An arginine sits in a loop of the target, a protein adenylyltransferase from Euryarchaeota, as a lone positive charge at a site otherwise marked by acidic side chains and a hydrophobic patch.

The target sequence is: MVDPKKNEEIGTYLHKLHEMLPDLKKRYPVSYMGIFGSVVRGEQTSSSDLDILVEFNGTITLLGYARLEEELSQAFGVRVDLVSKNALKPRIGRHILAEVVEA

The binder is a nanobody that starts as: EVQLVESGGGVVQPGGSLRLSCAASGFLERFNRMYWYRQAAGIERELIASIRRYGIELYVDSVKGRFTISRDNSENTMYLQMNSLRAEDTGLYYCTASPRNGDPPRRGSADYWGQGTLVTVSS

Co-folded model of the target and the binder:
């Protein structure tokens, strides 16, 4: 069973990401964001990264990617691990898509 | 503490290839993000490539299509395969990593950088 406090945490993260999305889409070529990984499974610790899946509908540079990731980390107060859906191999992508919760 | 040591640099003709190695003293799979930087004389170090969790590879435009970053956790080594080398690729090449779970990275430089491995592309 998932810890109720950990369920509240993912809800808080999803809500905040949803509120940020309109502004992020104006400044970055982002078409989709969702949360996956330990937070979704209720397995996170105080030192866990927040795994965010992103899809880009345009070109992003390495530096742009790093800026977006740092901006998200600062907004959430935890280290964000930004994962590009566009770059995933199909098998790994299916595993992530099976658990991702869209913001 | 994990230390990263670069090797595999050398002198090569334009159009040639080199494979750089970044050997780790600990378990490489502890790191979500690993990076290659390079530094030409008189210029600040520039980030050129990153390999991340799930095998995601990111490159700056100047090396995209020519360089391939990879890692082999069984050998505790990250690689940079450098093809179609140009004179502008000349410089010292450094690796670095960001550990999982917030463990601070440690490198052999004054703060976080080792000595690097020199790549010289000469006509």
């Amino acid at each position: 069973m998932v810890d109720p406090k950990k369920n509240e945490e993912i809800g808080t993260y999803l809500h905040k990401l949803h509120e940020m999305l309109p502004d992020l889409k104006k400044r970055y070529p982002v078409s989709y964001m969702g949360i996956f990984g330990s937070v979704v499974r209720g397995e996170q610790t105080s030192s866990s990264d927040l795994d965010i899946l992103v899809e880009f509908n345009g070109t992003i540079t390495l530096l742009g990617y790093a800026r977006l990731e740092e901006e998200l980390s600062q907004a959430f107060g935890v280290r964000v691990d930004l994962v590009s859906k566009n770059a995933l191999k199909p098998r790994i992508g299916r595993h992530i898509l099976a658990e991702v919760v869209e913001a | 503490e994990v230390q990263l040591v670069e090797s595999g640099g050398g002198v090569v003709q334009p159009g040639g290839s080199l494979r750089l190695s970044c050997a780790a003293s600990g378990f490489l799979e502890r790191f979500n993000r690993m990076y290659w930087y390079r530094q030409a004389a008189g210029i600040e170090r520039e980030l050129i490539a990153s390999i991340r969790r799930y095998g995601i590879e990111l490159y700056v435009d100047s090396v995209k299509g020519r360089f391939t970053i990879s890692r082999d956790n069984s050998e505790n080594t990250m690689y940079l395969q450098m093809n179609s080398l140009r004179a502008e690729d000349t410089g010292l090449y450094y690796c670095t990593a960001s550990p999982r779970n917030g463990d601070p990275p440690r490198r052999g430089s004054a703060d976080y950088w080792g000595q690097g491995t020199l790549v010289t592309v000469s006509s």

Numbering runs sequentially along each chain and follows no antibody scheme. All structures and binding effects here come from computation, not from experiment. Each variant is made from the best design so far, called the reference, and every replacement is in the binder.

## R33K/S98W

In CDR1, Arg33 forms a salt bridge with target Glu69 and a hydrogen bond to the target's Val80 backbone, but lies near that lone arginine, Arg79. In CDR3, Ser98 hydrogen-bonds to target Arg79. What does R33K/S98W do to predicted binding?

It strengthens it, and the variant becomes the reference. Lys33 keeps the salt bridge, while Trp98 makes no steady contact. Relief of repulsion between the arginines may outweigh the lost hydrogen bonds, though neither replacement is tested alone.

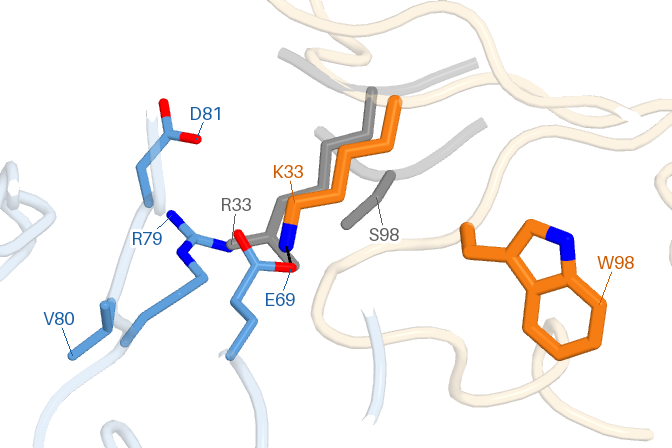
R33K/S98W is shown with old side chains in gray, new ones in orange, and target Glu69, Arg79, Val80 and Asp81 in blue. The close-ups each come from a single predicted structure, whose polar contacts are dashed; only those that persist from model to model count as bonds in the text.

## R52N/R100K

Arg52 in CDR2 lies against target Tyr65 and pairs with target Glu69, while Arg100 in CDR3 grazes target Arg79. What is the net effect of R52N/R100K?

A large loss in predicted binding, with no reliable placement of the binder. Asparagine lacks the reach and charge for the salt bridge, a plausible cause, although Lys100 may contribute.

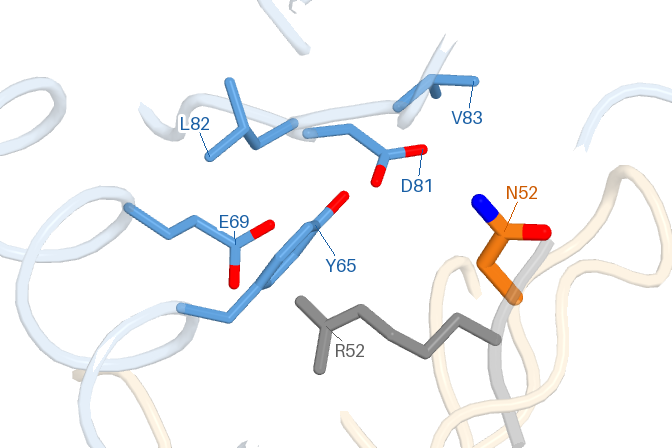
R52N is shown with target Tyr65, Glu69 and Asp81.

## K33E/R100L

Lys33 pairs with target Glu69, and Arg100 only brushes target Arg79. Is K33E/R100L expected to enhance affinity or reduce it?

It is expected to reduce it sharply, and the complex becomes uncertain. Glu33 would put one negative charge opposite another, probably turning attraction into repulsion. The share owed to Leu100 is unknown.

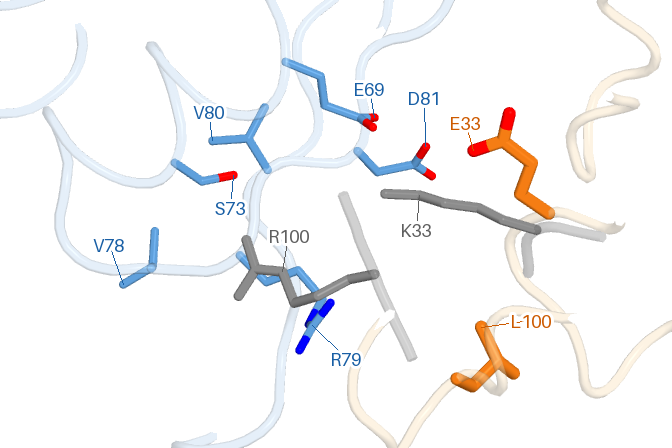
K33E/R100L is shown with target Glu69, Arg79 and Asp81.

## R52F/Y54M

Arg52 engages target Tyr65 and Glu69. Nearby in CDR2, Tyr54 nestles among the target's Phe36, Val83, Leu88, Ile92 and Ile96. Which way does predicted affinity move with R52F/Y54M?

Far downward, and no dependable binding arrangement emerges. Phenylalanine cannot form a salt bridge, and flexible methionine may fill the hydrophobic patch less well than a broad ring.

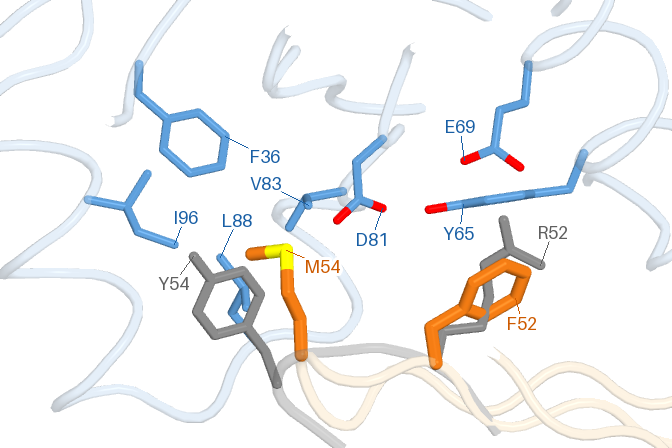
R52F/Y54M is laid onto the reference pose, with target Tyr65, Glu69, Val83 and Leu88.

## I56H/N101G

Ile56 in CDR2 rests on target Val83 and Ala87, and Asn101 in CDR3 skims target Glu69, Arg79 and Val80. Does I56H/N101G compromise binding?

No, it is a large predicted improvement, and both replacements carry forward. His56 meets target Tyr65 and Ala87, and Gly101 lightly touches target Ser47, Asp49 and Arg79. Binder Arg52 gains a salt bridge to target Asp81, while Tyr54 leaves target Phe36. The new ring and a more flexible CDR3 may together let the loops settle better against the acidic surface.

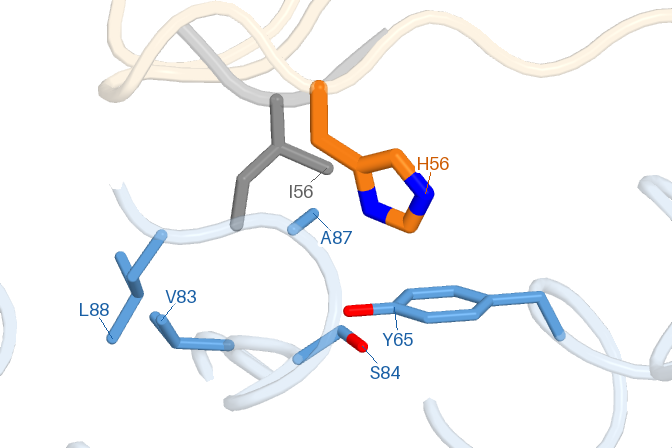
I56H is shown with target Tyr65, Val83 and Ala87.

## N32L/R53K

Asn32 in CDR1 sits against target Asp81 and hydrogen-bonds to it. Arg53 in CDR2 forms salt bridges with target Asp51 and Asp81. What is the net effect of N32L/R53K?

A large loss in modelled binding. Lys53 keeps the salt bridges, but Leu32 merely grazes target Asp49, and framework Leu47 loses contact with target Leu63. Leucine may be ill suited to these acidic surroundings, and lysine may be an imperfect substitute for arginine.

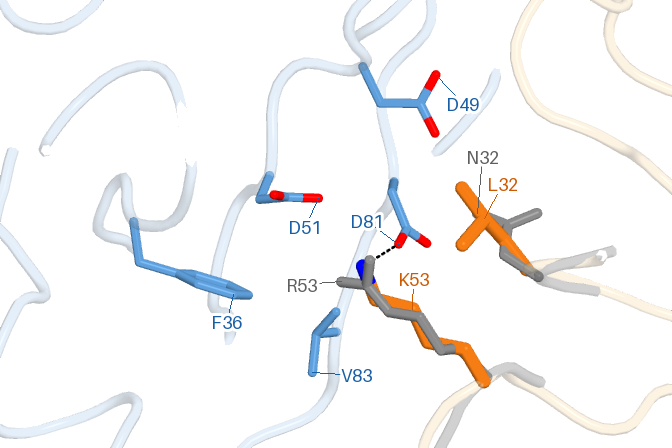
N32L/R53K is shown with target Asp49, Asp51 and Asp81.

## R52T/G102R

Arg52 now links target Tyr65, Glu69 and Asp81, while Gly102 in CDR3 just reaches target Ser47. Should R52T/G102R enhance affinity or reduce it?

It is expected to reduce it greatly, and the binder cannot be placed with confidence. Threonine is short and neutral, and an arginine added elsewhere apparently does not compensate. Every variant lacking Arg52 fares this way, though each carries a second replacement.

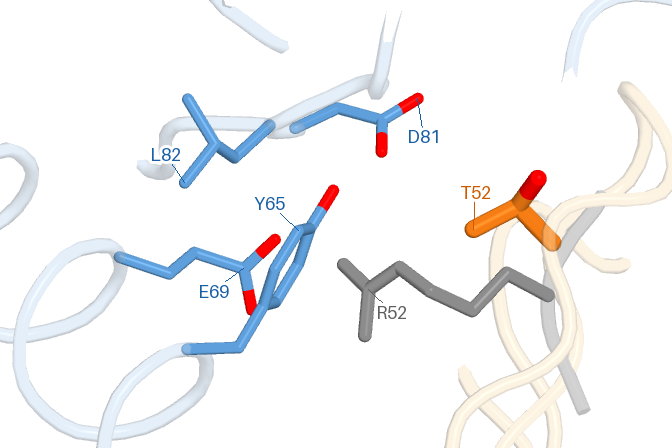
R52T is shown with target Tyr65, Glu69, Asp81 and Leu82.

## Y54K/Y59L

Tyr54 covers target Val83, Leu88, Ile92 and Ile96, whereas Tyr59, also in CDR2, hardly meets target Leu62. Where does predicted affinity go with Y54K/Y59L?

Steeply downward, leaving the binding geometry unresolved. The likelier cause is Lys54, since burying a charge among hydrophobic side chains is costly.

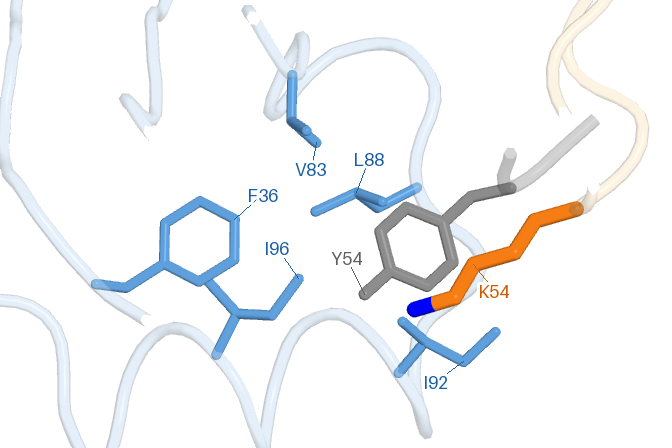
Y54K is laid onto the reference pose, with target Val83, Leu88, Ile92 and Ile96.

## R53E/P104A

Arg53 pairs with target Asp51 and Asp81, and Pro104 in CDR3 brushes target Arg79. Does R53E/P104A compromise predicted binding?

Yes, severely. Glu53 sits close to target Asp81, Ala104 makes no lasting contact, and binder Arg52 loses its bridge to that aspartate. Binder Asn32 gains a hydrogen bond to target Arg79, but Lys33 now lies near that like charge. Repulsion between the acids probably dominates.

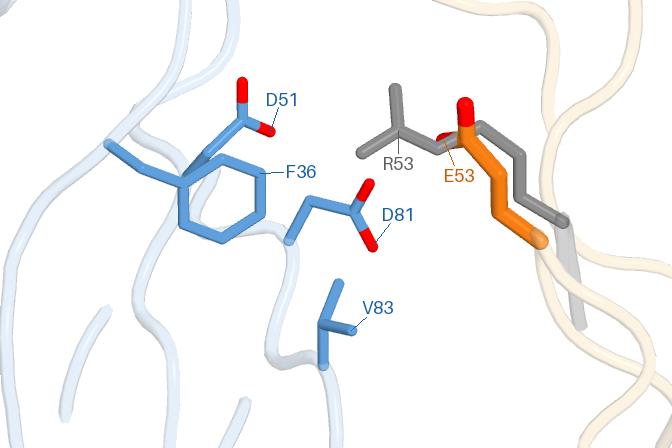
R53E is shown with target Asp51 and Asp81.

## P99W/P104H

In CDR3, Pro99 hydrogen-bonds through its backbone to target Arg79, which Pro104 touches lightly. What does P99W/P104H do to binding?

It strengthens binding in the prediction, giving a new reference. Trp99 keeps the backbone bond, and His104 has no steady partner. The contacts do not explain the gain.

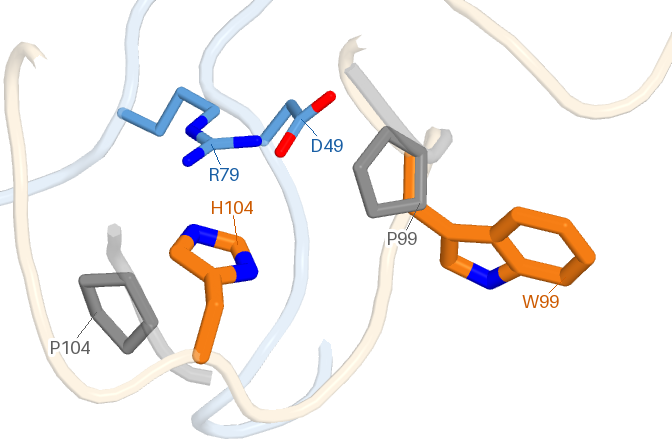
P99W/P104H is shown with target Asp49 and Arg79.

## N32H/R107V

Asn32 now hydrogen-bonds to target Asp49 and leans on target Asp81, while Arg107 in CDR3 skims target Arg79. What is the net effect of N32H/R107V?

A loss in predicted binding. His32 stays against Asp81 of the target but lacks the hydrogen bond, and Val107 makes no stable contact. The bulkier ring may fit poorly here, though the two effects cannot be separated.

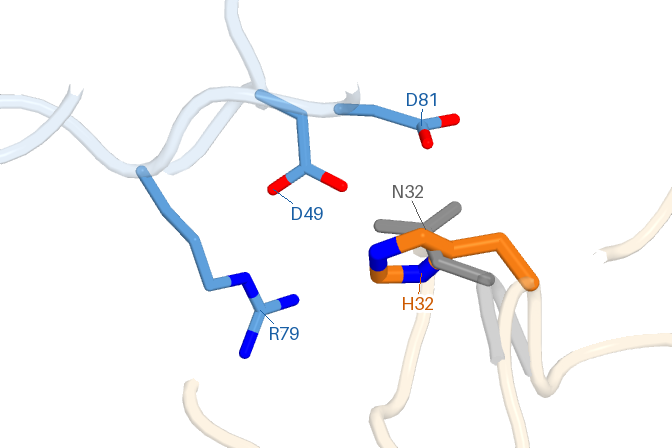
N32H is shown with target Asp49, Arg79 and Asp81.

## Y54I/D111V

Tyr54 fills the target's hydrophobic patch, and Asp111 in CDR3 forms a salt bridge with target Arg79. Is Y54I/D111V expected to raise affinity or lower it?

It is expected to lower it a great deal, with no trustworthy model of the complex. Valine cannot keep the salt bridge, and isoleucine probably covers less of the patch.

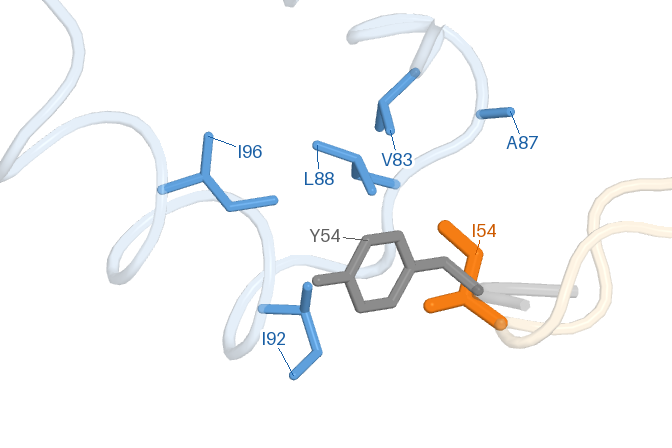
Y54I is laid onto the reference pose, with target Val83, Leu88, Ile92 and Ile96.

## N32S/R107G

Asn32 still contacts target Asp49 and Asp81, and Arg107 lies at the edge of target Arg79. Which way does predicted affinity move with N32S/R107G?

Upward, and this variant becomes the reference. Ser32 only grazes those aspartates, and Gly107 has no steady contact, so the Asn32 hydrogen bond appears dispensable. A small polar residue may fit better than leucine or histidine, or glycine may relax CDR3, but the contacts do not settle it.

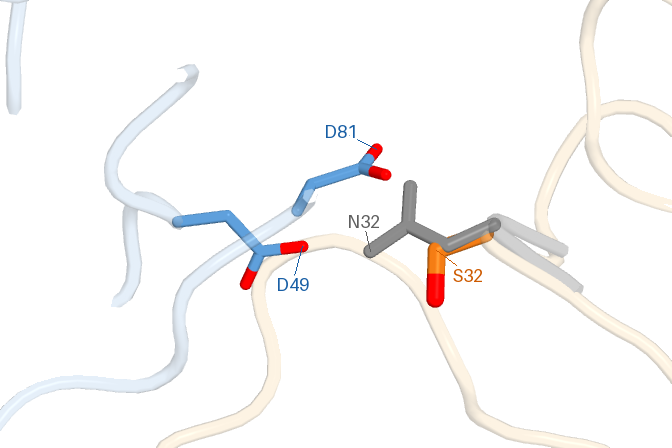
N32S is shown with target Asp49 and Asp81.

## Y54I/R100H

Tyr54 spans the hydrophobic patch as before. Arg100, once peripheral, forms salt bridges in this reference with target Asp49, Asp51 and Asp81. What does Y54I/R100H do to predicted binding?

It weakens it greatly. Ile54 reaches only target Val83, His100 holds no steady contact, and binder Arg53 loses its bridge to target Asp51. Reduced hydrophobic coverage and lost charge pairing probably both count.

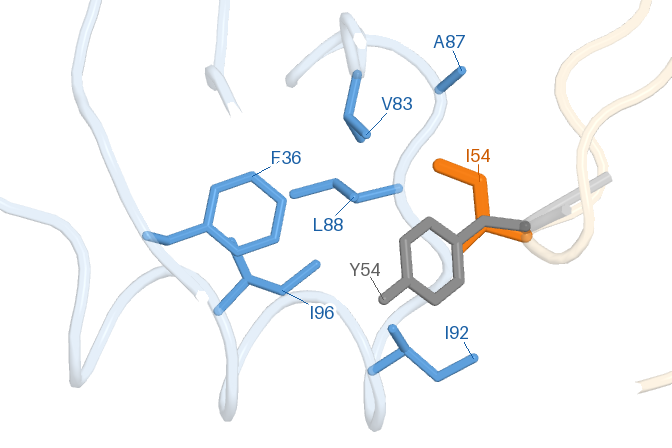
Y54I is shown with target Val83, Leu88, Ile92 and Ile96.

## R53K/D103T

Arg53 bridges target Asp51 and Asp81, while Asp103 in CDR3 has no regular partner. Does R53K/D103T compromise predicted binding?

Yes, it does. Lys53 keeps its salt bridges and the Thr103 backbone bonds to target Arg79, but binder Arg100 loses its bridges to the aspartates. Both Lys53 variants lose ground, which suggests that arginine's shape matters as well as its charge, though neither isolates it.

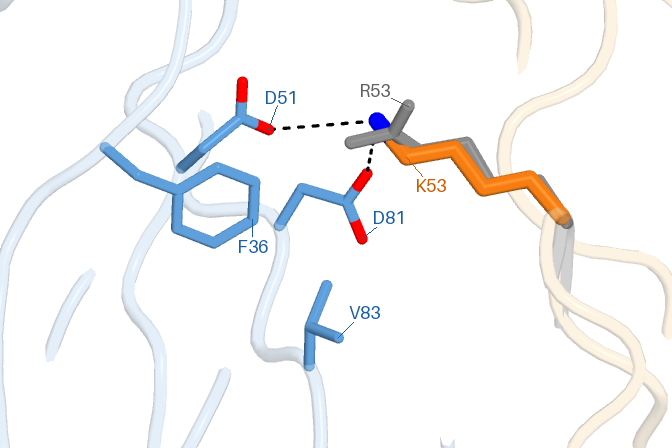
R53K is shown with target Asp51 and Asp81.

## W98D/D103Y

Trp98 by now lies against target Arg79, and Asp103 remains without a steady contact. What is the net effect of W98D/D103Y?

A loss in computed binding. Asp98 forms a salt bridge with target Arg79, but binder Asp111 loses its own, and the new acid sits near target Glu69. Tyr103 finds no partner. Swapping one bridge for another while adding repulsion seems a poor trade, even though binder Lys33 gains contacts with target Glu69 and Val80.

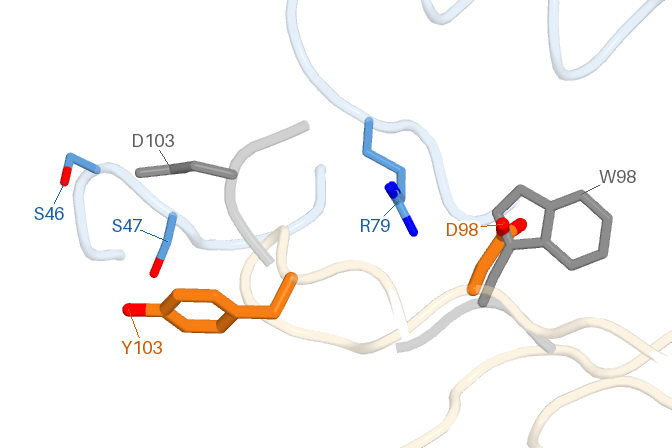
W98D/D103Y is shown with target Ser46, Ser47 and Arg79.

## L58F/W98Q

Leu58 in CDR2 rests on target Leu62 and Tyr65, and Trp98 on target Arg79. Is L58F/W98Q expected to enhance affinity or reduce it?

It is expected to reduce it markedly. Both new side chains keep those partners, and binder Gly102 gains a backbone hydrogen bond with target Ser47. However, binder His56 leaves target Tyr65, and Trp99 loses its bond to target Arg79. The larger Phe58 may crowd His56, or Gln98 may support CDR3 less well.

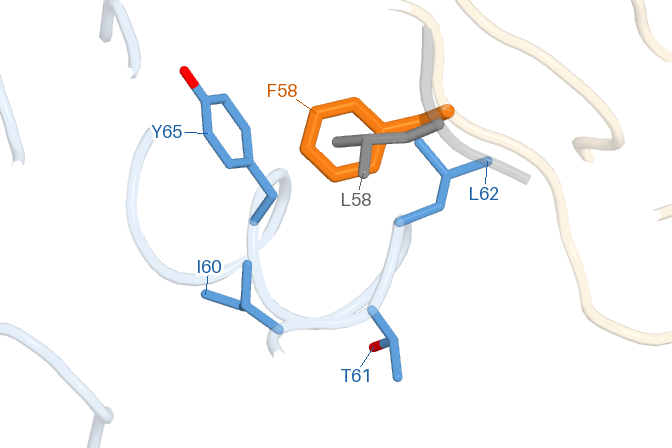
L58F is shown with target Leu62 and Tyr65.

## The resulting design

The best design is the N32S/R107G variant, which altogether carries N32S/R33K/I56H/S98W/P99W/N101G/P104H/R107G. It is predicted to bind far better than the starting nanobody, and its interface is modelled with confidence.

Its sequence is: EVQLVESGGGVVQPGGSLRLSCAASGFLERFSKMYWYRQAAGIERELIASIRRYGHELYVDSVKGRFTISRDNSENTMYLQMNSLRAEDTGLYYCTAWWRGGDHPRGGSADYWGQGTLVTVSS

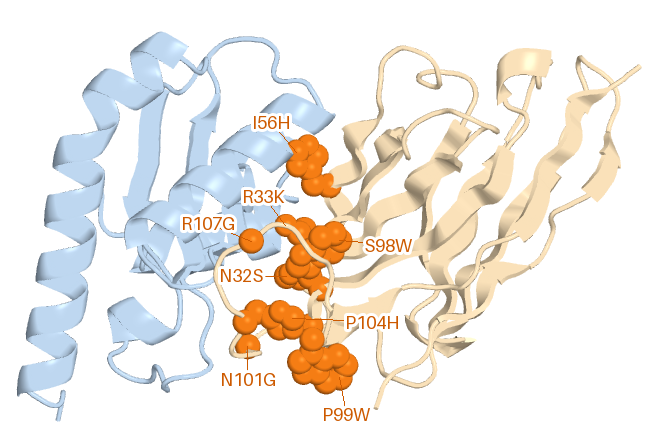
The final complex shows the target in pale blue, the binder in pale orange, and side chains that differ from the start as orange spheres.

## What this target wants

The predictions favor positive side chains facing the target's acids. Binder Lys33 pairs with target Glu69, Arg52 with target Glu69 and Asp81, Arg53 with target Asp51 and Asp81, and Arg100 with target Asp49, Asp51 and Asp81. The target's Arg79 is met by the binder's Asp111, the side chain of Trp98 and the backbone of Trp99.

They also favor close hydrophobic coverage: a broad ring at binder position 54 over target Val83, Leu88, Ile92 and Ile96, His56 against target Tyr65 and Ala87, and binder Leu47, Leu58 and Val60 around target Leu62. Small residues appear to suit binder positions 32 and 101, where the Gly101 backbone bonds to target Ser47 and Asp49.

Because replacements come in pairs, single-position lessons remain inferences. With that caution, the predictions argue against acids at binder positions 33, 53 and 98, against giving up arginine at 52, 53 or 100, against charged or nonaromatic residues at 54, and against added bulk at 32 or 58.